# Side-chain variants of a minibinder against kinesin light chain

The binding site on kinesin light chain from Rotaria sordida poses a mixed chemical problem. Its helices display aliphatic and aromatic side chains among many asparagines and a few charged groups, so a binder must cover nonpolar surface without stranding polar groups away from water.

Target sequence: MGEYSKALSSYERSLEIRKIALPPNHPDFAQSYNIIGVVYSHMGEYSKALSSYERSLEIRKIALPPNHPDLAGSYNNIAAVYNNMGEYSKAVSSLETSLEVLKKSLPPMHPHLALVKRNIENIKKSLKLGDINGQTWIA

Starting 90-residue minibinder: SKHEKEARELGKKLVKATYKADEAHIEFLEALIAYKKAKADGNDKELYEKTKAEYEKAKEEERIAAEEFGEANFLFNNKKMQVDDMKDAQ

Here is the predicted structure of the unmutated complex.
Amino acid sequence: MGEYSKALSSYERSLEIRKIALPPNHPDFAQSYNIIGVVYSHMGEYSKALSSYERSLEIRKIALPPNHPDLAGSYNNIAAVYNNMGEYSKAVSSLETSLEVLKKSLPPMHPHLALVKRNIENIKKSLKLGDINGQTWIA
Amino acid sequence: SKHEKEARELGKKLVKATYKADEAHIEFLEALIAYKKAKADGNDKELYEKTKAEYEKAKEEERIAAEEFGEANFLFNNKKMQVDDMKDAQ
Repeated sequence: MGEYSKALSSYERSLEIRKIALPPNHPDFAQSYNIIGVVYSHMGEYSKALSSYERSLEIRKIALPPNHPDLAGSYNNIAAVYNNMGEYSKAVSSLETSLEVLKKSLPPMHPHLALVKRNIENIKKSLKLGDINGQTWIA
Repeated sequence: SKHEKEARELGKKLVKATYKADEAHIEFLEALIAYKKAKADGNDKELYEKTKAEYEKAKEEERIAAEEFGEANFLFNNKKMQVDDMKDAQ
């Protein structure tokens, strides 16, 4: 608990240093928010993690070409948070966007493609099971 | 379970990689600031060359740490999603 507060303070100081050293919308600001998002996610602070990841994604969309693998990383991070929150439909949507980006930037046999595809399928099964449970009880 | 144990091990690796990436990034920015200051001053050639070398080294170390962090994060997230799916299926 105190270790995460230390990490957050360190990353916030790092962000202020980057603002001095780098122009606006430099991809390194996206990395700062991405790392802050990871810390919040590890703490179970999913709303704050999502907010940080979305800031990271916003910067990357401005700063990077649309097939850049860091964009896929951002969508994968957002999907992981939605999955942890039980927002499975949004998790699948984010993973599908990540997969679209990865297909444009990676060779077809790259192991990250297989991992993302597998998780899309697995979460869709969980979403379908939840729909069956909710819809099966329709009086 | 085996998958839950693997997820915990990947989580520990991710925490370490997160701190390493933060440390490397702070060192890179400090080296960048020192290099730019020495370059602008122009009065100490030895300091300029030293800070330039330290900046280039810190830049490469930060690139490596960020890559390791990205891989650890990807593996943890995907294993965690696998574990969560198995619990929901039961």

All structures and binding outcomes here are computed predictions, not measurements. Mutations are always in the binder, and each mutant is compared with the working design, the best sequence up to that point.

## Tyrosine in place of Phe74, tryptophan in place of Asn78

On binder helix 2, Phe74 rests against target Asn76, His112, Leu115 and Val116, while Asn78 hydrogen-bonds to target Asn119. Compared with the working design, the mutant shows a loss of predicted affinity and is set aside. It cannot be placed reliably on the target. Either larger side chain may crowd this region.

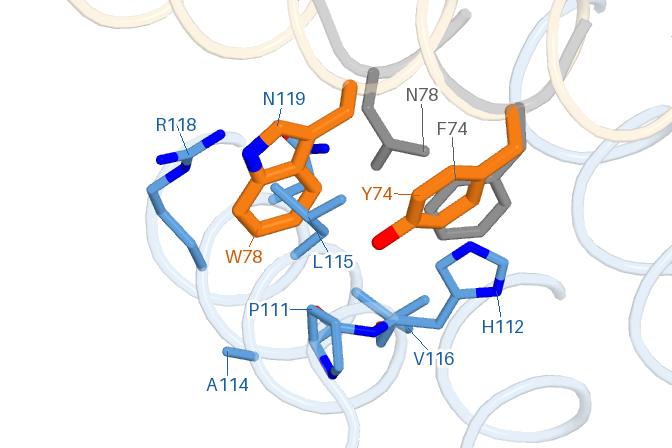
Tyrosine in place of Phe74 and tryptophan in place of Asn78 are laid onto the earlier pose, with old side chains gray, new ones orange, and target residues including His112, Leu115 and Asn119 blue. Only one of the repeated predictions is pictured each time, with dashes for its possible hydrogen bonds; a bond that most other predictions lack is treated as absent in the text.

## Methionine in place of Tyr19, alanine in place of Phe74

Tyr19, on helix 1, lies against target Glu3 and Ala7, and Phe74 covers the patch around target Val116. With these mutations, contact with the target should weaken, so neither is kept. No dependable bound structure emerges. Losing the phenyl ring plausibly leaves a gap, although this pair does not isolate that effect.

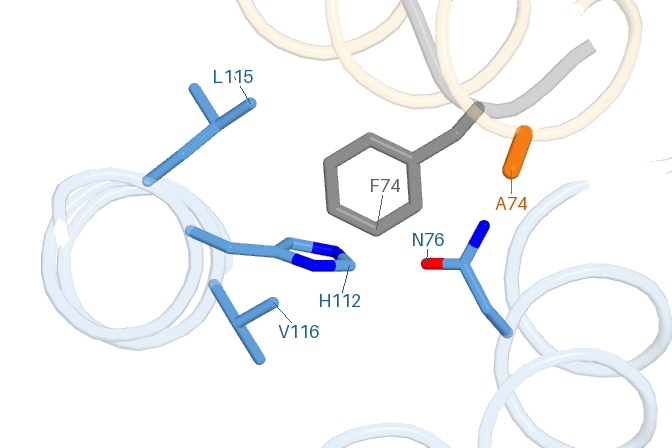
Alanine in place of Phe74, with target Asn76, His112, Leu115 and Val116.

## Lysine in place of Glu71, glutamate in place of Asn73

On helix 2, Glu71 hydrogen-bonds to target His112, and Asn73 to target Asn77. Predicted binding deteriorates, and the starting design stands. The mutant's placement is uncertain, but reversing one charge and introducing another could disrupt either bond.

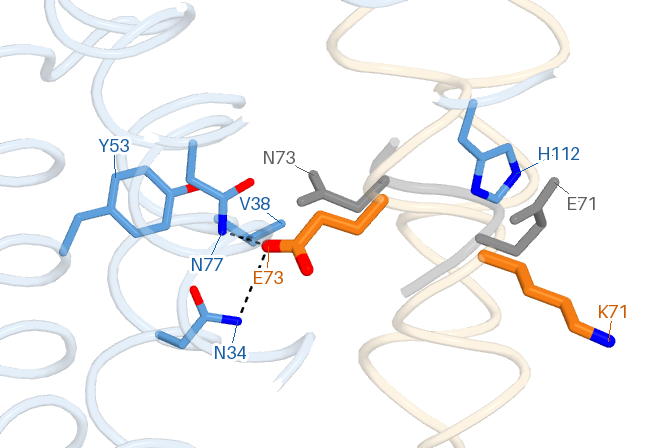
Lysine in place of Glu71 and glutamate in place of Asn73, with target Val38, Asn77 and His112.

## Arginine in place of Asp88

Near the end of helix 2, Asp88 hydrogen-bonds to target Tyr88. The computed effect is strongly favorable for binding, and this mutant becomes the working design. Arginine retains that bond, lies against the tyrosine and also bonds to target Asn83. Elsewhere, binder Asp84 gains a hydrogen bond to target Asn83, and binder Phe74 reaches target Leu102. Longer reach, or removal of a carboxylate from an acidic stretch of the binder, may explain the gain.

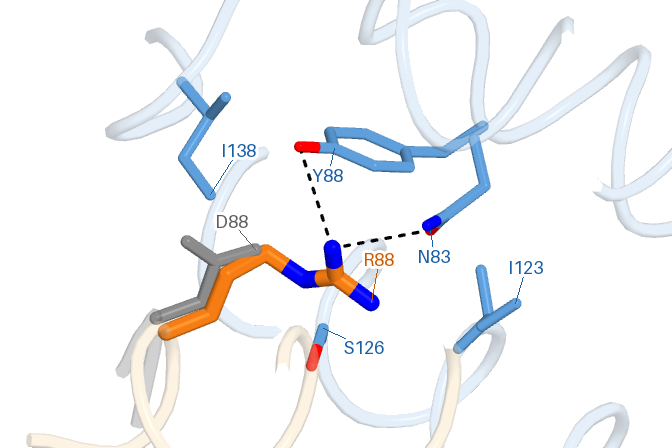
Arginine in place of Asp88, with target Asn83, Tyr88 and Ser126.

## Tyrosine in place of Phe28, aspartate in place of Glu30

On helix 1, Phe28 only grazes target Asp28, and Glu30 has no consistent partner on the target. The pair gives a better predicted binder, and both mutations are carried forward. Tyr28 rests against target Asp28 and hydrogen-bonds to it, while Asp30 forms a salt bridge with target Arg18. Binder Glu62 also no longer sits near the like charge of target Asp28. Better pairing of these charged groups probably helps, but neither mutation can be credited alone.

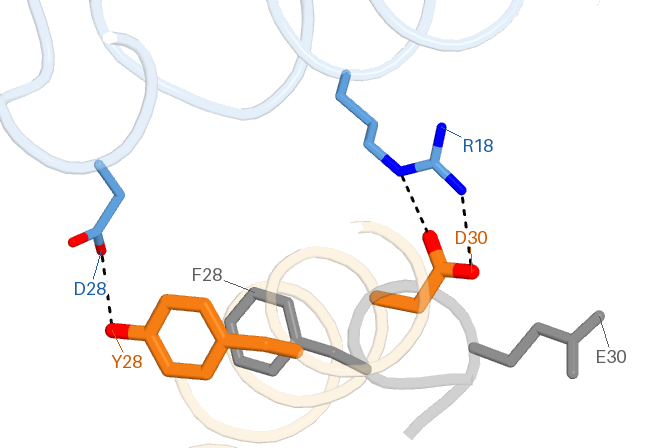
Tyrosine in place of Phe28 and aspartate in place of Glu30, with target Arg18 and Asp28.

## Methionine in place of Asp22

Asp22, on helix 1, sits against target Tyr11. Relative to the working design, the mutant shows a gain in predicted affinity and is adopted. Methionine touches both Tyr11 and Ile35 of the target. Binder Leu14 now meets target Val38, and binder Tyr19 settles against target Tyr4 and Ala7. A flexible nonpolar chain likely suits this hydrophobic surface better than a carboxylate, which is costly to withdraw from water.

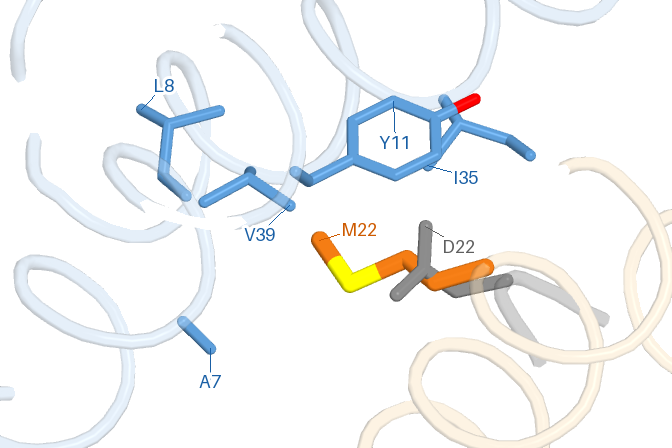
Methionine in place of Asp22, with target Ala7, Tyr11 and Ile35.

## Tyrosine in place of His25

His25, on helix 1, fits against target Gln31, Ser32 and Ile35. It hydrogen-bonds to the target backbone at Asp28 and Ser32, and to the Ser32 side chain. With tyrosine here, binding is expected to weaken, so histidine stays. Tyrosine contacts target Tyr11, Leu15, Asp28 and Ser32 and bonds to the target backbone at Asp28 and Phe29, while binder Ile26 reaches target Arg18. These contacts apparently do not repay the loss of the smaller ring's bonds to Ser32 and its fit against Ile35.

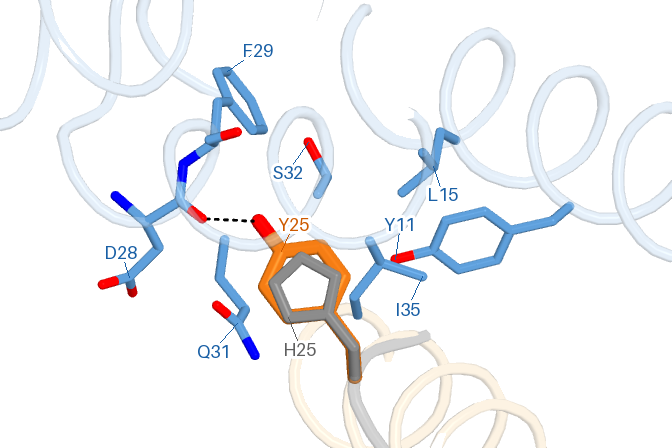
Tyrosine in place of His25, with target Tyr11, Asp28, Phe29, Ser32 and Ile35.

## Leucine in place of Ala66, methionine in place of Asp85

On helix 2, Ala66 scarcely reaches target Gln31, while Asp85 contacts target Asn122 and hydrogen-bonds to target Ser126. The modelled effect on binding is neutral, and the pair is not kept. Leu66 meets target Gln31, and Met85 lies along target Tyr88, Asn122 and Ile123. Binder Arg88 trades its bond to target Tyr88 for one to Ser126. Added packing may simply offset the lost polar contacts.

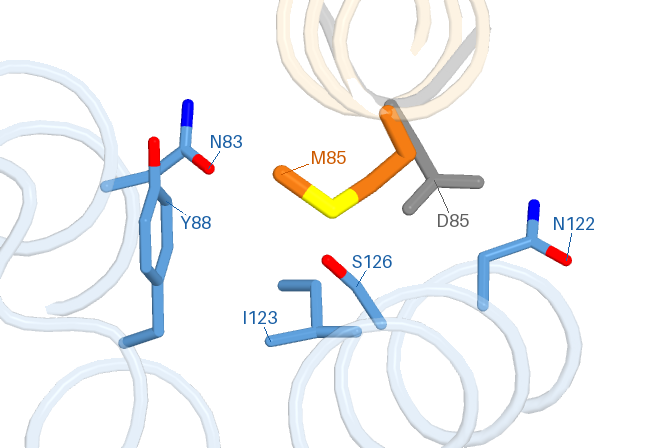
Methionine in place of Asp85, with target Tyr88, Asn122, Ile123 and Ser126.

## Alanine in place of Gln82

Gln82, on helix 2, hydrogen-bonds through its backbone to target Asn119. Alanine brings no appreciable change in predicted binding, and glutamine is retained. The bond survives, although binder Asn78 loses contact with target Leu115. A main-chain interaction presumably asks little of the side chain.

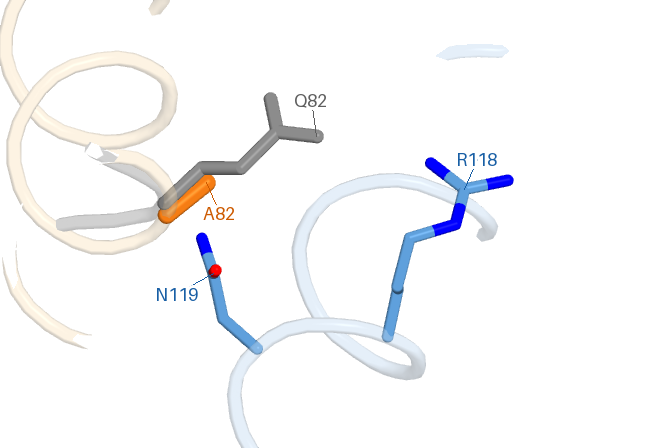
Alanine in place of Gln82, with target Arg118 and Asn119.

## Isoleucine in place of Val15

Val15, on helix 1, contacts target Tyr4. The mutant shows about the same predicted affinity as the working design, which stands. Isoleucine additionally reaches target His42, and binder Thr18 gains a hydrogen bond to target Tyr4. One extra carbon may bury too little surface to matter.

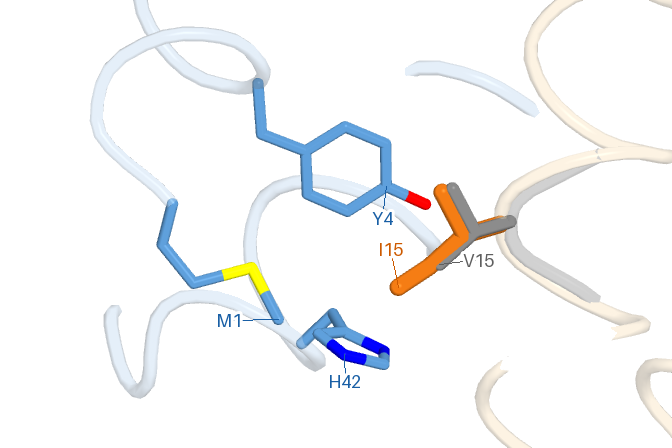
Isoleucine in place of Val15, with target Met1, Tyr4 and His42.

## Methionine in place of Tyr19

In the working design, Tyr19 covers target Tyr4 and Ala7. With methionine, binding should persist essentially unchanged, and tyrosine stays. Methionine covers the same residues, while binder Thr18 bonds to target Tyr4 and binder Met22 touches target Ala7. This tolerance suggests that alanine at position 74 caused the earlier double mutant's loss, though the background sequence differs.

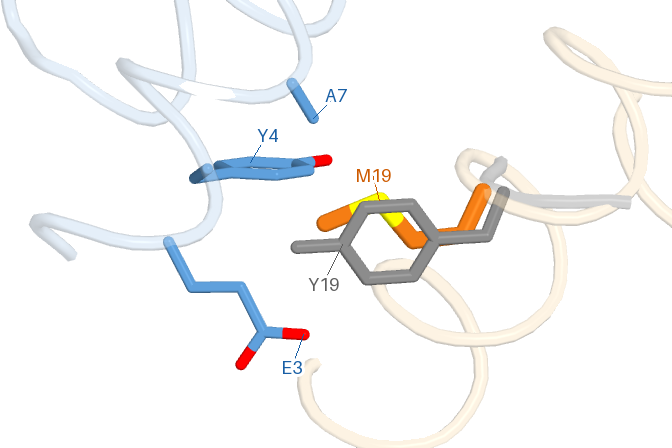
Methionine in place of Tyr19, with target Glu3, Tyr4 and Ala7.

## Arginine in place of Lys36

Lys36, on helix 1, brushes Leu22 in a target loop. Predicted binding remains comparable, and the mutation is not adopted. Arginine rests more fully on that leucine, but the contact is probably too peripheral to contribute much.

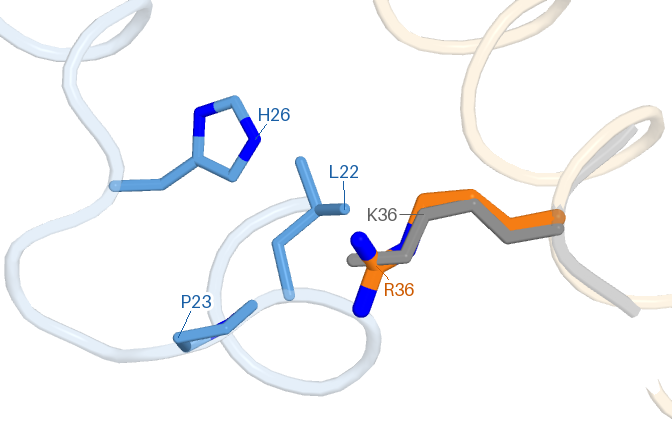
Arginine in place of Lys36, with target Leu22, Pro23 and His26.

## Histidine in place of both Lys36 and Leu75

Lys36 has only glancing contact with target Leu22, as does Leu75, on helix 2, with target His112 and Leu115. The computed effect is neutral, leaving the working design as it is. Both histidines stay at the fringe of the interface. Binder Met81 gains contact with target Asn119, while binder Asn78 loses its contacts with target Asn76 and Leu115 and its backbone bond to Asn119. The contacts do not explain why those losses cost so little.

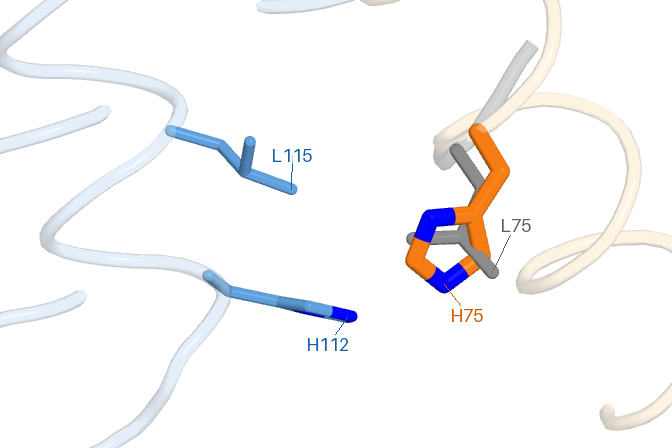
Histidine in place of Leu75, with target His112 and Leu115.

## Leucine in place of Lys36, alanine in place of Asp85

Lys36 skims target Leu22, and Asp85 engages target Asn122 and Ser126. The pair yields no real change in predicted binding and is set aside. Leu36 remains marginal, and Ala85 touches only Asn122. Binder Arg88 now lies against target Ser126 and hydrogen-bonds to it, possibly compensating for the missing aspartate.

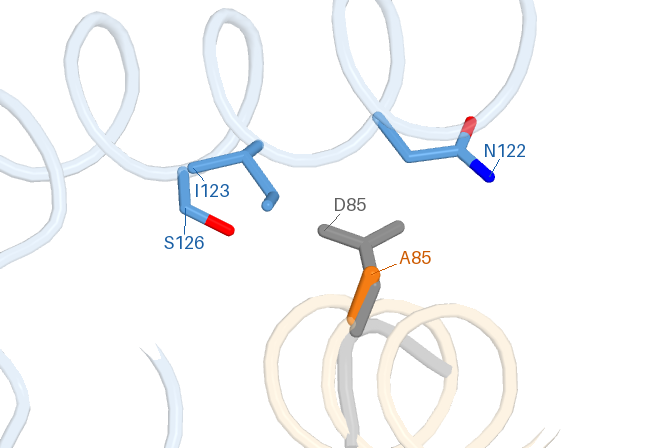
Alanine in place of Asp85, with target Asn122, Ile123 and Ser126.

## Tyrosine in place of Phe76, alanine in place of Asp85

Phe76, on helix 2, makes slight contact with target His42, and Asp85 bonds to target Ser126. Against the working design, modelled affinity is about level, and neither mutation is kept. Tyr76 finds no lasting partner on the target, while Ala85 keeps contact with target Asn122. Binder Met22 reaches target Ala7, and binder Arg88 again takes over target Ser126, suggesting that the aspartate's bond is replaceable.

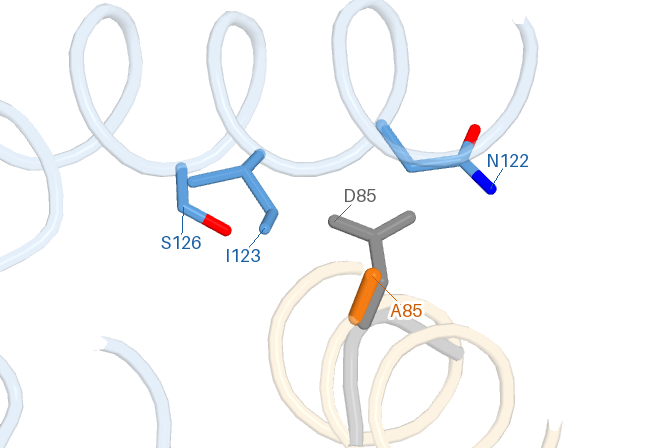
Alanine in place of Asp85, shown beside target Asn122, Ile123 and Ser126.

## Phenylalanine in place of Arg88

Arg88 hydrogen-bonds to target Asn83 and Tyr88 and lies against the latter. With phenylalanine, binding is expected to hold steady, and arginine is retained. The ring gives up those bonds and instead contacts target Ser126 and Trp137. The earlier gain over aspartate therefore seems to reflect bulk or removal of the acid more than positive charge.

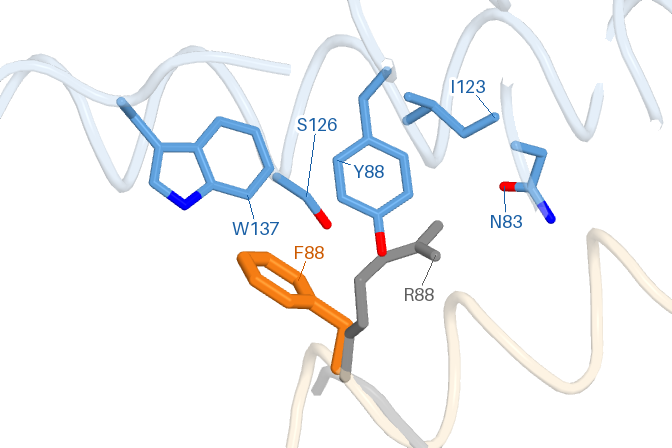
Phenylalanine in place of Arg88, with target Asn83, Tyr88, Ser126 and Trp137.

## Tyrosine in place of Met81

Met81, on helix 2, nestles against target Ala80, Asn83 and Leu95. Predicted binding remains comparable, so methionine stays. Tyrosine contacts target Ala80, Asn83, Asn119 and Ile123 and bonds to the Ala80 backbone. Binder Thr18 and Arg88 also gain contacts. However, binder Phe74 and Asn78 lose their interactions with target Asn76, and the bond between Asn77 of each chain disappears. Gains and losses plausibly cancel.

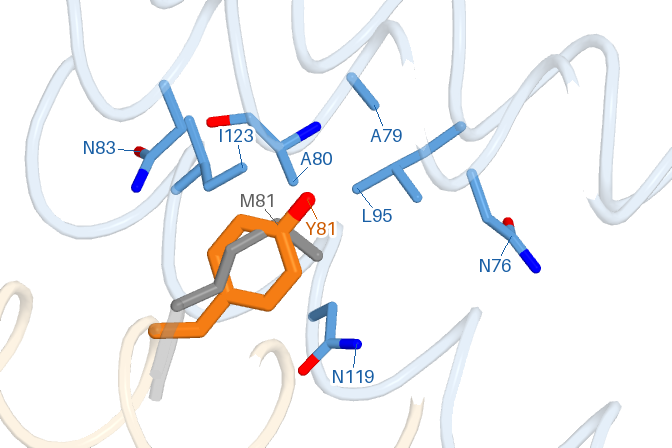
Tyrosine in place of Met81, with target Ala80, Asn83, Leu95, Asn119 and Ile123.

## What this target wants from a binder

The best design has methionine in place of Asp22, tyrosine in place of Phe28, aspartate in place of Glu30 and arginine in place of Asp88. Its interface is modelled with confidence, and it is predicted to bind far better than the starting design.

Final sequence: SKHEKEARELGKKLVKATYKAMEAHIEYLDALIAYKKAKADGNDKELYEKTKAEYEKAKEEERIAAEEFGEANFLFNNKKMQVDDMKRAQ

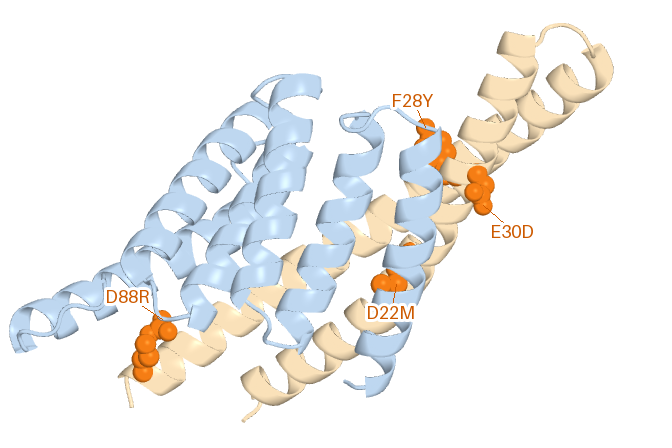
The whole final complex, with the target pale blue, the binder pale orange and side chains that differ from the start as orange spheres.

On binder helix 1, the predictions favor a nonpolar chain at position 22 against target Tyr11 and Ile35, and histidine at 25 for hydrogen bonds around target Ser32. They also favor tyrosine at 28 together with aspartate at 30, facing target Asp28 and Arg18 respectively.

On helix 2, they favor a large residue at 88, where arginine and phenylalanine serve about equally. They support keeping binder Phe74 on the patch around target Val116, and binder Glu71, Asn73 and Asn78 as hydrogen-bond partners, although that evidence comes only from paired mutations. Binder positions 15, 19, 36, 66, 75, 76, 81, 82 and 85 tolerate the replacements tried, and extra contacts there bring no clear predicted benefit.

The predictions argue against aspartate at 22 or 88, tyrosine at 25, and the paired changes that resize position 74 or alter the charges at 71 and 73.